# Shaping an antibody interface against BH1502

The target was the BH1502 protein of *Halalkalibacterium halodurans*, possibly a single domain of it: MEKLLRRSVQEQLILAAIYQSCSGEFTQRKLLVKSFNDTHVVAYCFLRKQTRMFKRDHFLSVQPDHSNVSRPAW

The starting binder was an antibody Fv: VH: EVQLVESGGGLVKPGGSLKLSCAASGFTLGSYSMSWVRQTPEKRLEWVAMIWAGTGEKYYPDSVKGRFTISRDNAKNTLYLQMSSLRSEDTAMYYCARSRFGIALDYWGQGTLVTVSS VL: DIQMTQSPASQSASLGESVTITCLASQTIDDGVAWYQQKPGKSPQLLIYAADKLADGVPSRFSGSGSGTKFSFKISSLQAEDFVSYYCQQLFEEPFTFGGGTKLEIK

Computed backbone of the complex, before any changes:
């Protein structure tokens, strides 16, 4: 996971992730990572169309996403 | 030693423009997410611009979007805030700040005062 | 935008007492809260991040707690230098908004 997070920041690689919310619900997220540390990931979330914080240990799986999602204009 | 020093504040009339600078030392500015935060005369803190490390992606709240532009010059290790179409409600102390833990702001400059008045 | 409702706006207390300041988020923000101290004429300084983690060099009399929507910041055994202003900030979702502030005054 750490290598993919680093690639997302450095290469603008879009990630497909399974994320568990604090309520216990699982969702699929498409993410463009902006920063991360040992405990948190801050990423643009294509589902929410906003940058938000995620708990790093709540990611069940992370892999490269190759779908044709529209990048935000920035 | 990490230091951030803002400059370029002053008195400006409504509709005017001003460019703020933030000289960074003790770290490589382009390796960190950087923000501008303002404090109004009523002491409210408002986050007004951010530039993310690496790609240089930018974000602005609706209150300043289209009027303010954050930028950086990595060769000069300097952050900028270009302000245009200034309004009286933009009167504030403007701080530049560095992120350490995601977006938590662990180093702040001492600020530069912007006064927008007729 | 996420609103952070900080209370109280002002608080009086005596040396050696403990005080608690609260921030209420308009939606769940997990542990995405920071707390800042601001002395008169100075810029804010980070005290707490991720709701309960002390920033480097911050005295242990400062603490934070909470998750979801309700967050608390506590100062134990108040010292003279603690009678200044405090702000919360949500770090969960852009724009990263601040609470309205709390001024702590000596009785």
């Amino acid at each position: 996971m750490e290598k993919l997070l680093r690639r997302s920041v450095q290469e603008q690689l879009i990630l497909a992730a399974i994320y568990q919310s604090c309520s216990g619900e699982f969702t699929q997220r498409k993410l463009l990572v902006k920063s991360f540390n040992d405990t948190h990931v801050v990423a643009y979330c294509f589902l929410r169309k906003q940058t938000r914080m995620f708990k790093r240990d709540h990611f069940l799986s992370v892999q490269p996403d190759h779908s044709n999602v529209s990048r935000p204009a920035w | 030693e990490v230091q951030l020093v803002e400059s370029g504040g002053g008195l400006v009339k409504p509709g005017g423009s001003l460019k703020l600078s933030c000289a960074a030392s003790g770290f490589t500015l382009g390796s960190y997410s950087m923000s501008w935060v303002r404090q109004t005369p009523e002491k409210r803190l408002e986050w007004v611009a951010m530039i993310w490390a690496g790609t240089g992606e930018k974000y602005y709240p609706d209150s300043v979007k289209g009027r303010f532009t954050i930028s950086r010059d990595n060769a000069k290790n300097t952050l900028y805030l270009q302000m245009s179409s200034l309004r009286s409600e933009d009167t504030a102390m403007y701080y530049c700040a560095r992120s350490r833990f995601g977006i938590a702001l662990d180093y702040w400059g001492q600020g530069t005062l912007v006064t927008v008045s007729s | 935008d996420i609103q952070m409702t900080q209370s109280p706006a002002s608080q009086s207390a005596s040396l050696g007492e403990s005080v608690t300041i609260t921030c209420l988020a308009s939606q769940t923000i997990d542990d995405g809260v920071a707390w800042y101290q601001q002395k008169p004429g100075k810029s804010p300084q980070l005290l707490i991040y991720a709701a309960d983690k002390l920033a480097d060099g911050v005295p242990s009399r400062f603490s934070g707690s909470g998750s979801g929507t309700k967050f608390s910041f506590k100062i134990s055994s108040l010292q003279a230098e603690d009678f200044v202003s405090y702000y919360c900030q949500q770090l969960f979702e852009e724009p990263f908004t601040f609470g309205g502030g709390t001024k702590l005054e000596i009785k």

Binder residues carry H: for the heavy chain or L: for the light chain, while target residues, such as the histidine H40, have no prefix. Numbering is sequential along each chain. Nothing was measured; all structures and outcomes came from a prediction model.

The site lay mostly on the target's strands. At the start, CDR-H2 covered K34 and V42, CDR-L1 met C22 and H40, and CDR-L3 ran alongside Q50 to M53, pairing backbone to backbone with T51 and M53. A script chose the substitutions, and each design was compared with the baseline, the best design up to that point.

## Around H40 and M53

The first design combined H:T55A/L:G32I. The threonine in CDR-H2 had rested against Q12, and the glycine in CDR-L1 had only grazed M53. The pair was inferior by the score and was dropped. L:I32 packed against M53 and H:F101 gained contact with S35 and F36, but H:A55 hardly reached Q12. The H:E57 salt bridge to K34 disappeared, as did hydrogen bonds from L:D31 to H40 and L:E94 to Q50. The added packing probably did not repay those polar losses.

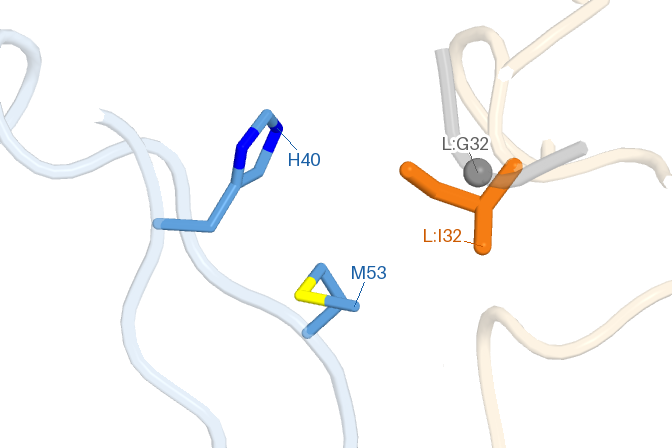
L:G32I beside target H40 and M53, with the old side chain in gray, the new one in orange and target residues in blue. Dashes in these pictures mark polar contacts in a single prediction; the description keeps to bonds found in a majority of the models.

Next came L:D31S/L:A50Y. Both positions faced H40, the aspartate through a hydrogen bond and the CDR-L2 alanine through a faint contact. This design was expected to be a weaker binder, so the baseline stood. Serine kept the hydrogen bond, and tyrosine lay against H40 and M53. Those contacts did not explain the result, though losing a negative charge near H40 and K55 may have mattered.

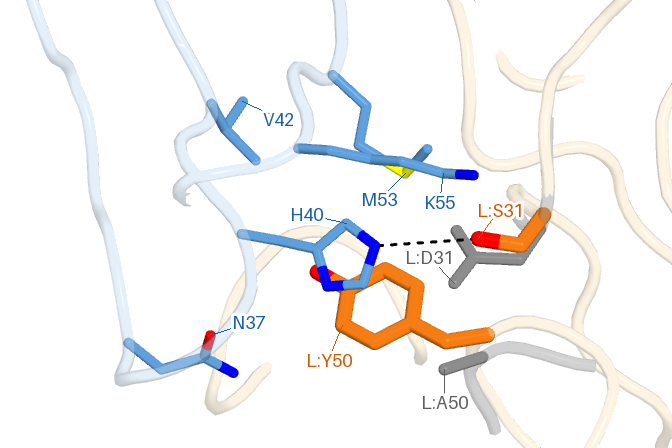
L:D31S/L:A50Y with target H40, M53 and K55.

L:D31H/L:F92R/L:E93Y changed the same aspartate and part of CDR-L3. L:F92 had packed against R52 and M53, bonding to the latter's backbone, while L:E93 had formed a salt bridge with R48 and touched Q50 and R52. The design was far inferior by the score and was discarded. The model could not place it reliably, leaving no contacts to interpret. Adding arginine beside R52 while removing acidic residues plausibly suited this basic surface poorly.

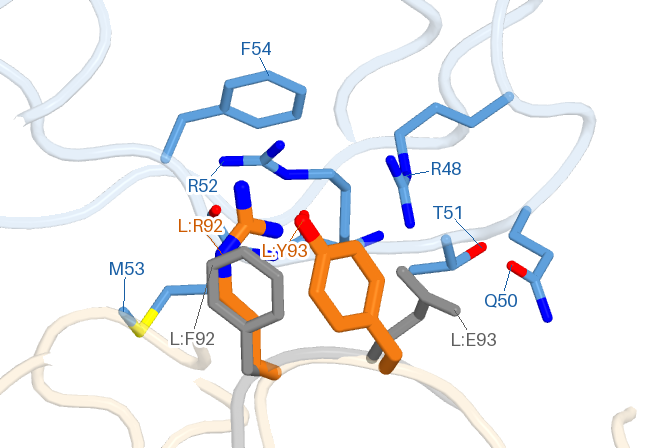
L:F92R/L:E93Y laid onto the baseline pose, near target R48, R52 and M53.

## CDR-H3 and the light-chain loops

In H:G102T/L:F92Y, a CDR-H3 glycine that had brushed S35 and N37 gained a side chain, and the ring against R52 and M53 gained a hydroxyl. Together they were expected to reduce affinity and were not kept. L:Y92 hydrogen-bonded to R52 and held the backbone bond to M53, but no longer packed against that methionine. H:T102 only skimmed N37 and H40. Although H:F101 and L:D30 gained contacts nearby, a polar threonine without a clear partner may have been costly.

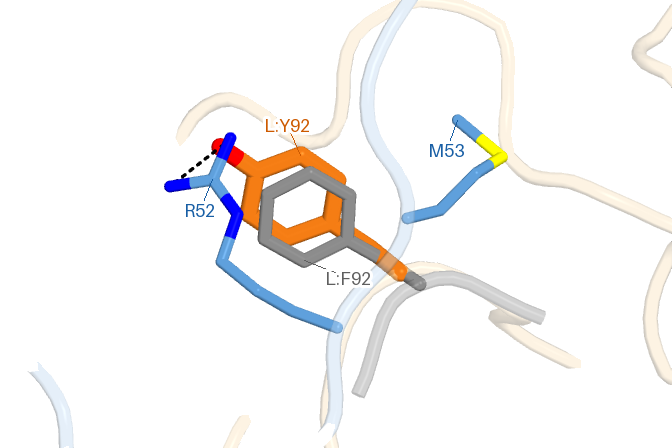
L:F92Y beside target R52 and M53.

L:F92Y/L:E93A paired the same ring substitution with removal of the glutamate that bridged to R48. Predicted affinity was about unchanged, and the starting design remained the baseline. Tyrosine again bonded to R52, while alanine still touched Q50 and R52. Either the salt bridge was worth little or the tyrosine made up for its loss.

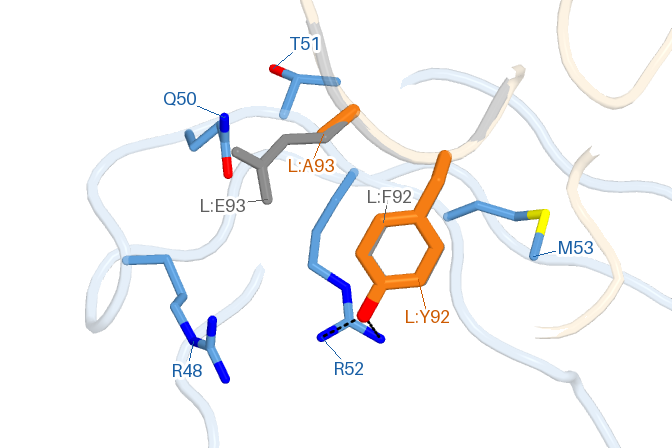
L:F92Y/L:E93A with target R48, Q50, R52 and M53.

H:F101S/L:D30V/L:D31F replaced a phenylalanine at the edge of N37 and the aspartates that met C22 and H40. A much weaker binder was expected, and the design was set aside without a dependable pose. Turning an acidic patch of CDR-L1 hydrophobic was a possible cause, but the substitutions' effects could not be separated.

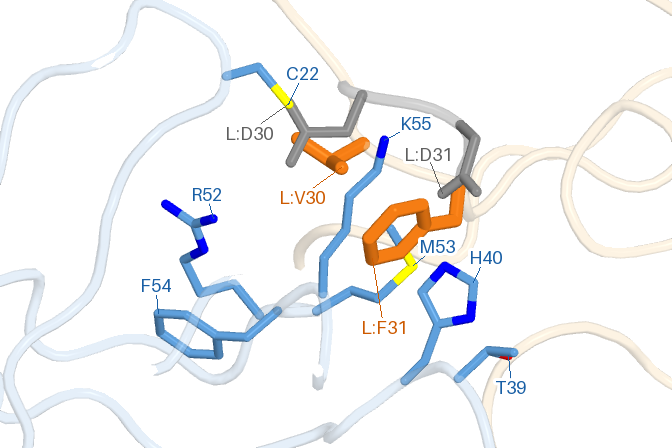
L:D30V/L:D31F laid onto the baseline pose, near target C22, H40 and K55.

## The K34 patch and the flanks of the site

H:E57D/L:F92Y/L:E93Q shortened the glutamate that had bridged to K34 and leaned on W74, and revisited the CDR-L3 pair facing R48, Q50, R52 and M53. This combination was superior by the score and became the baseline. H:D57 kept the salt bridge and the W74 contact, and now also packed against K34. L:Y92 hydrogen-bonded to R52 and L:Q93 to Q50. Meanwhile, H:T55 shifted from Q12 to V9, and L:E94 lost its backbone bond to Q50. Since tyrosine had brought no net gain in earlier pairings, the shorter acid or the glutamine probably contributed.

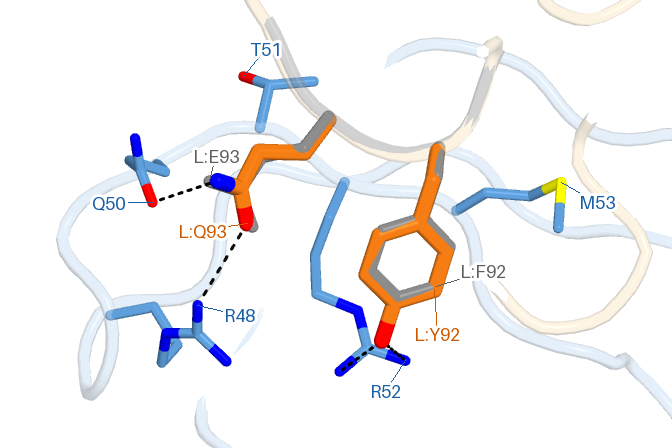
L:F92Y/L:E93Q with target R48, Q50, R52 and M53.

On that baseline, L:D30F/L:D31G removed the aspartate lying against C22 and K55 and its neighbor bonded to H40. The substitutions were expected to reduce affinity sharply and were abandoned. No trustworthy pose emerged. As before, CDR-L1 may have needed negative charge or hydrogen bonding here, and neither replacement offered those through a side chain.

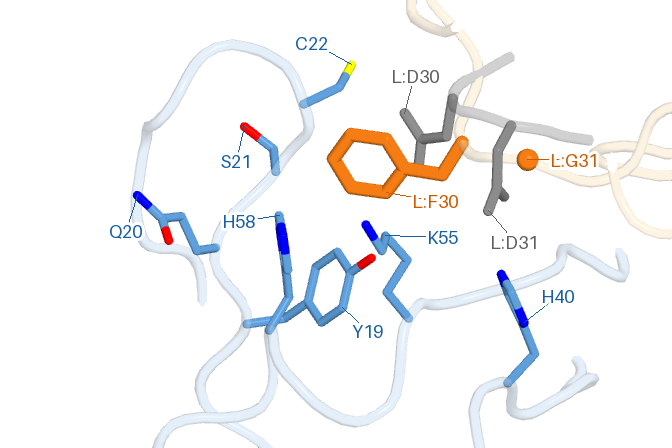
L:D30F/L:D31G near target C22, H40 and K55.

H:G54A/H:F101L/L:E94F spanned both chains. The glycine had just reached V9, the phenylalanine had by now settled against N37, and the glutamate had held T51 through packing and both backbone and side-chain hydrogen bonds. By the score, the result was far inferior, so the baseline stayed. The binder's placement was uncertain. Phenylalanine could not have reproduced the side-chain bond to T51, although the heavy-chain substitutions may also have hurt.

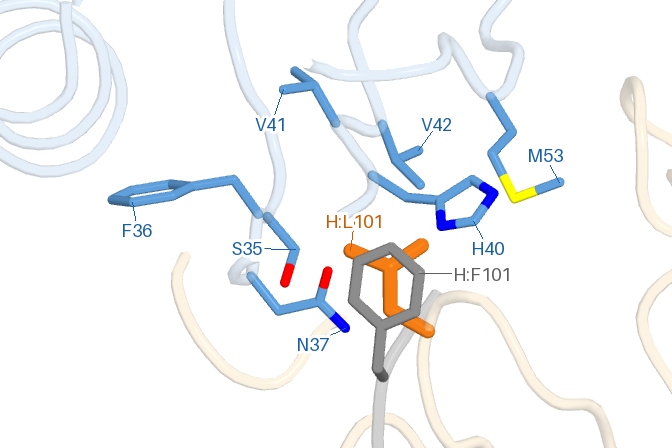
H:F101L near target S35, F36 and N37.

## The heavy-chain loops, from Q12 to V42

H:T55N/H:G102I altered the threonine resting on V9 and the glycine lightly touching S35 and V42. The design was expected to be a stronger binder, and both substitutions were carried forward. H:N55 hydrogen-bonded to Q12 and packed against it. H:I102 spread across F36, N37, H40 and V42, and neighboring H:I103 gained contact with V42. Isoleucine seemed to fill space that glycine and threonine had left open, though its share of the gain was not isolated.

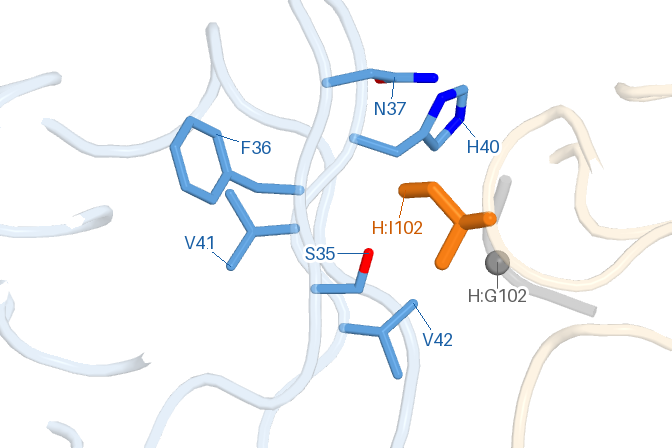
H:G102I among target F36, N37, H40 and V42.

H:W52E/H:I102A/L:D31Q trimmed that isoleucine, replaced the tryptophan covering K34, S35 and V42, and exchanged the aspartate bonded to H40. Expected affinity fell steeply, and the design was dropped. The model found no convincing arrangement for the complex. Removing large nonpolar side chains while disturbing the H40 contact probably took away too much of the interface at once.

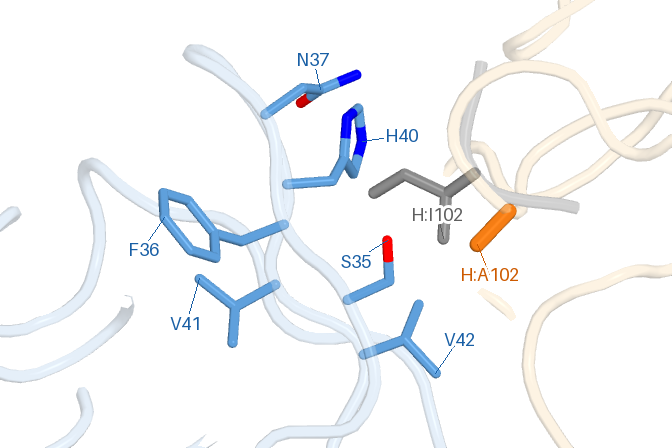
H:I102A laid onto the baseline pose, with target F36, N37, H40 and V42.

H:R100E/L:V33L involved residues in CDR-H3 and CDR-L1 that had no persistent contact with the target. It proved inferior by the score and was not retained. The new residues made no steady contact either, so the interface offered no direct explanation. An effect on loop shape or overall charge was possible.

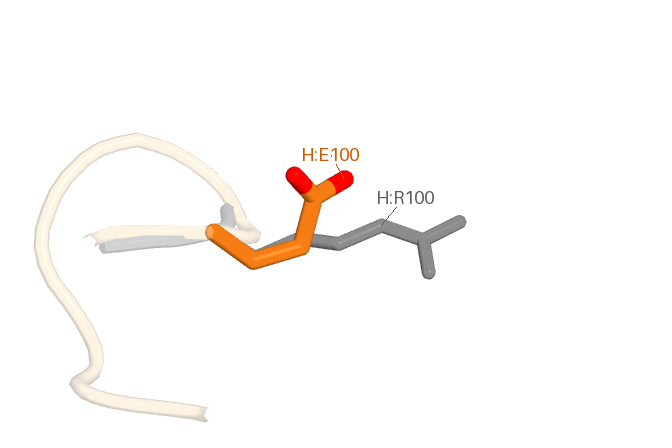
H:R100E, with no target residue close enough to be drawn.

## The S35 and T51 strands

H:F101S/H:I103P changed the residues on either side of H:I102. In this baseline, the phenylalanine only grazed N37, while H:I103 sat against V42. The pair was expected to enhance affinity and became the new baseline. H:S101 made a backbone hydrogen bond to S35, bonded to the backbone of F36, and packed against F36 and N37. H:P103 lightly touched V42 and M53, while H:I102 kept H40 but traded F36, N37 and V42 for M53.

The small serine may have let the loop approach the target's backbone, with proline steadying its shape. H:F101S had also appeared alongside L:D30V/L:D31F, which suggested that the earlier loss came from those partners or from the different CDR-H3 context.

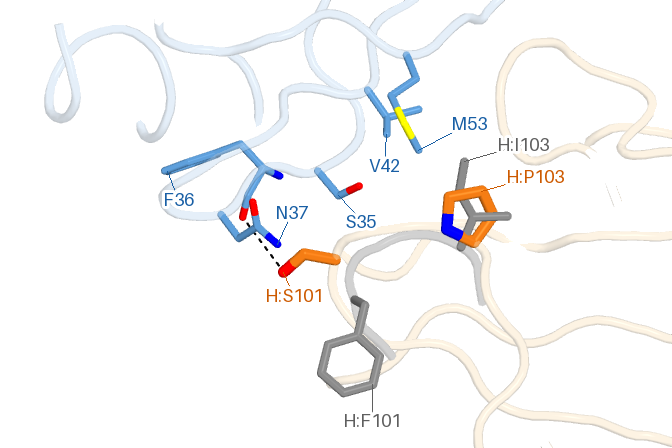
H:F101S/H:I103P near target S35, F36, N37 and V42, with the old binder laid onto the new pose.

H:S101F/H:P103H/L:E94R replaced the serine bonded to S35 and F36, the proline near V42 and M53, and the glutamate holding T51. This design was expected to be a far weaker binder and was rejected. Its pose could not be assigned with confidence. Earlier baselines had accommodated H:F101, so the histidine or the charge reversal beside T51 seemed likelier to explain a loss this large.

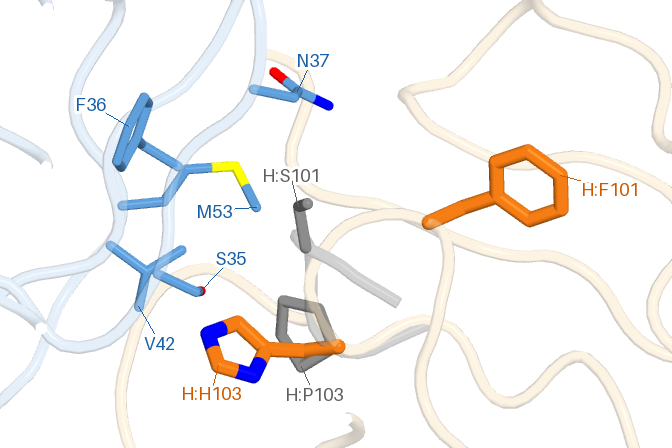
H:S101F/H:P103H laid onto the baseline pose, near target S35, F36, V42 and M53.

L:A50N/L:E94H enlarged the alanine at the fringe of H40 and again replaced the glutamate on T51. The design was inferior by the score, leaving the baseline in place. L:N50 packed against H40, which H:I102 no longer did. L:H94 preserved packing and backbone pairing with T51 but lacked the side-chain hydrogen bond. That missing bond, or competition for room around H40, could have accounted for the decline.

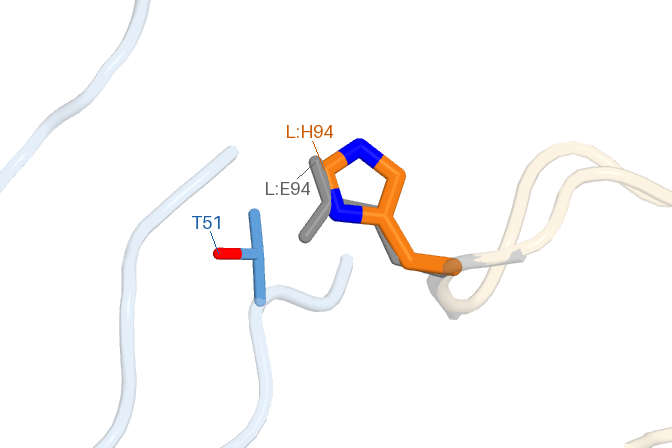
L:E94H beside target T51.

## The whole interface

The best design overall carried H:T55N/H:E57D/H:F101S/H:G102I/H:I103P and L:F92Y/L:E93Q. It was far superior to the start by the score, and its interface was predicted with confidence.

Its sequence was: VH: EVQLVESGGGLVKPGGSLKLSCAASGFTLGSYSMSWVRQTPEKRLEWVAMIWAGNGDKYYPDSVKGRFTISRDNAKNTLYLQMSSLRSEDTAMYYCARSRSIPALDYWGQGTLVTVSS VL: DIQMTQSPASQSASLGESVTITCLASQTIDDGVAWYQQKPGKSPQLLIYAADKLADGVPSRFSGSGSGTKFSFKISSLQAEDFVSYYCQQLYQEPFTFGGGTKLEIK

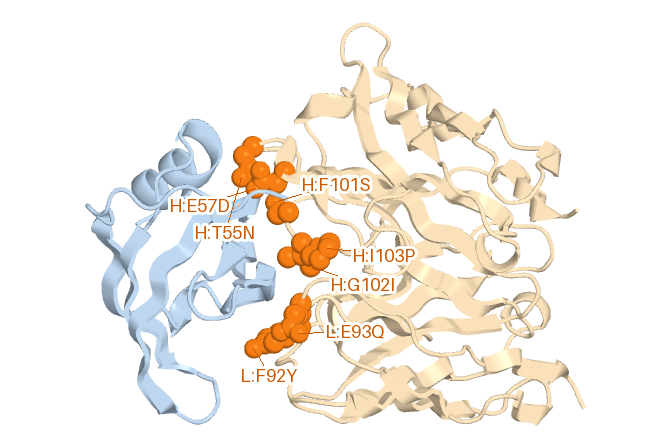
The final complex, with the target in pale blue, the binder in pale orange and side chains that differ from the start as orange spheres.

On the heavy chain, the predictions favored a large aromatic at H:W52 over K34, S35 and V42, with an amide at H:N55 against Q12. A short acid at H:D57 formed salt bridges with K34 and R71 and a hydrogen bond to W74. In CDR-H3, they favored a small polar H:S101 against S35 and F36, a bulky aliphatic H:I102 on H40 and M53, and an adjacent proline.

On the light chain, they favored aspartates at L:D30, beside C22 and K55, and at L:D31, bonded to H40. CDR-L3 did best with its backbone paired to T51 and M53, L:Y92 bonded to R52, a neutral polar L:Q93 against Q50, and the acidic L:E94 bonded to T51.

Because substitutions always came in groups, these preferences remained inferences. Within that limit, the predictions argued against replacing L:D30, L:D31, L:E94 or H:W52, adding bulk at L:G32 or L:A50, and putting arginine into CDR-L3 beside an already basic stretch of the target.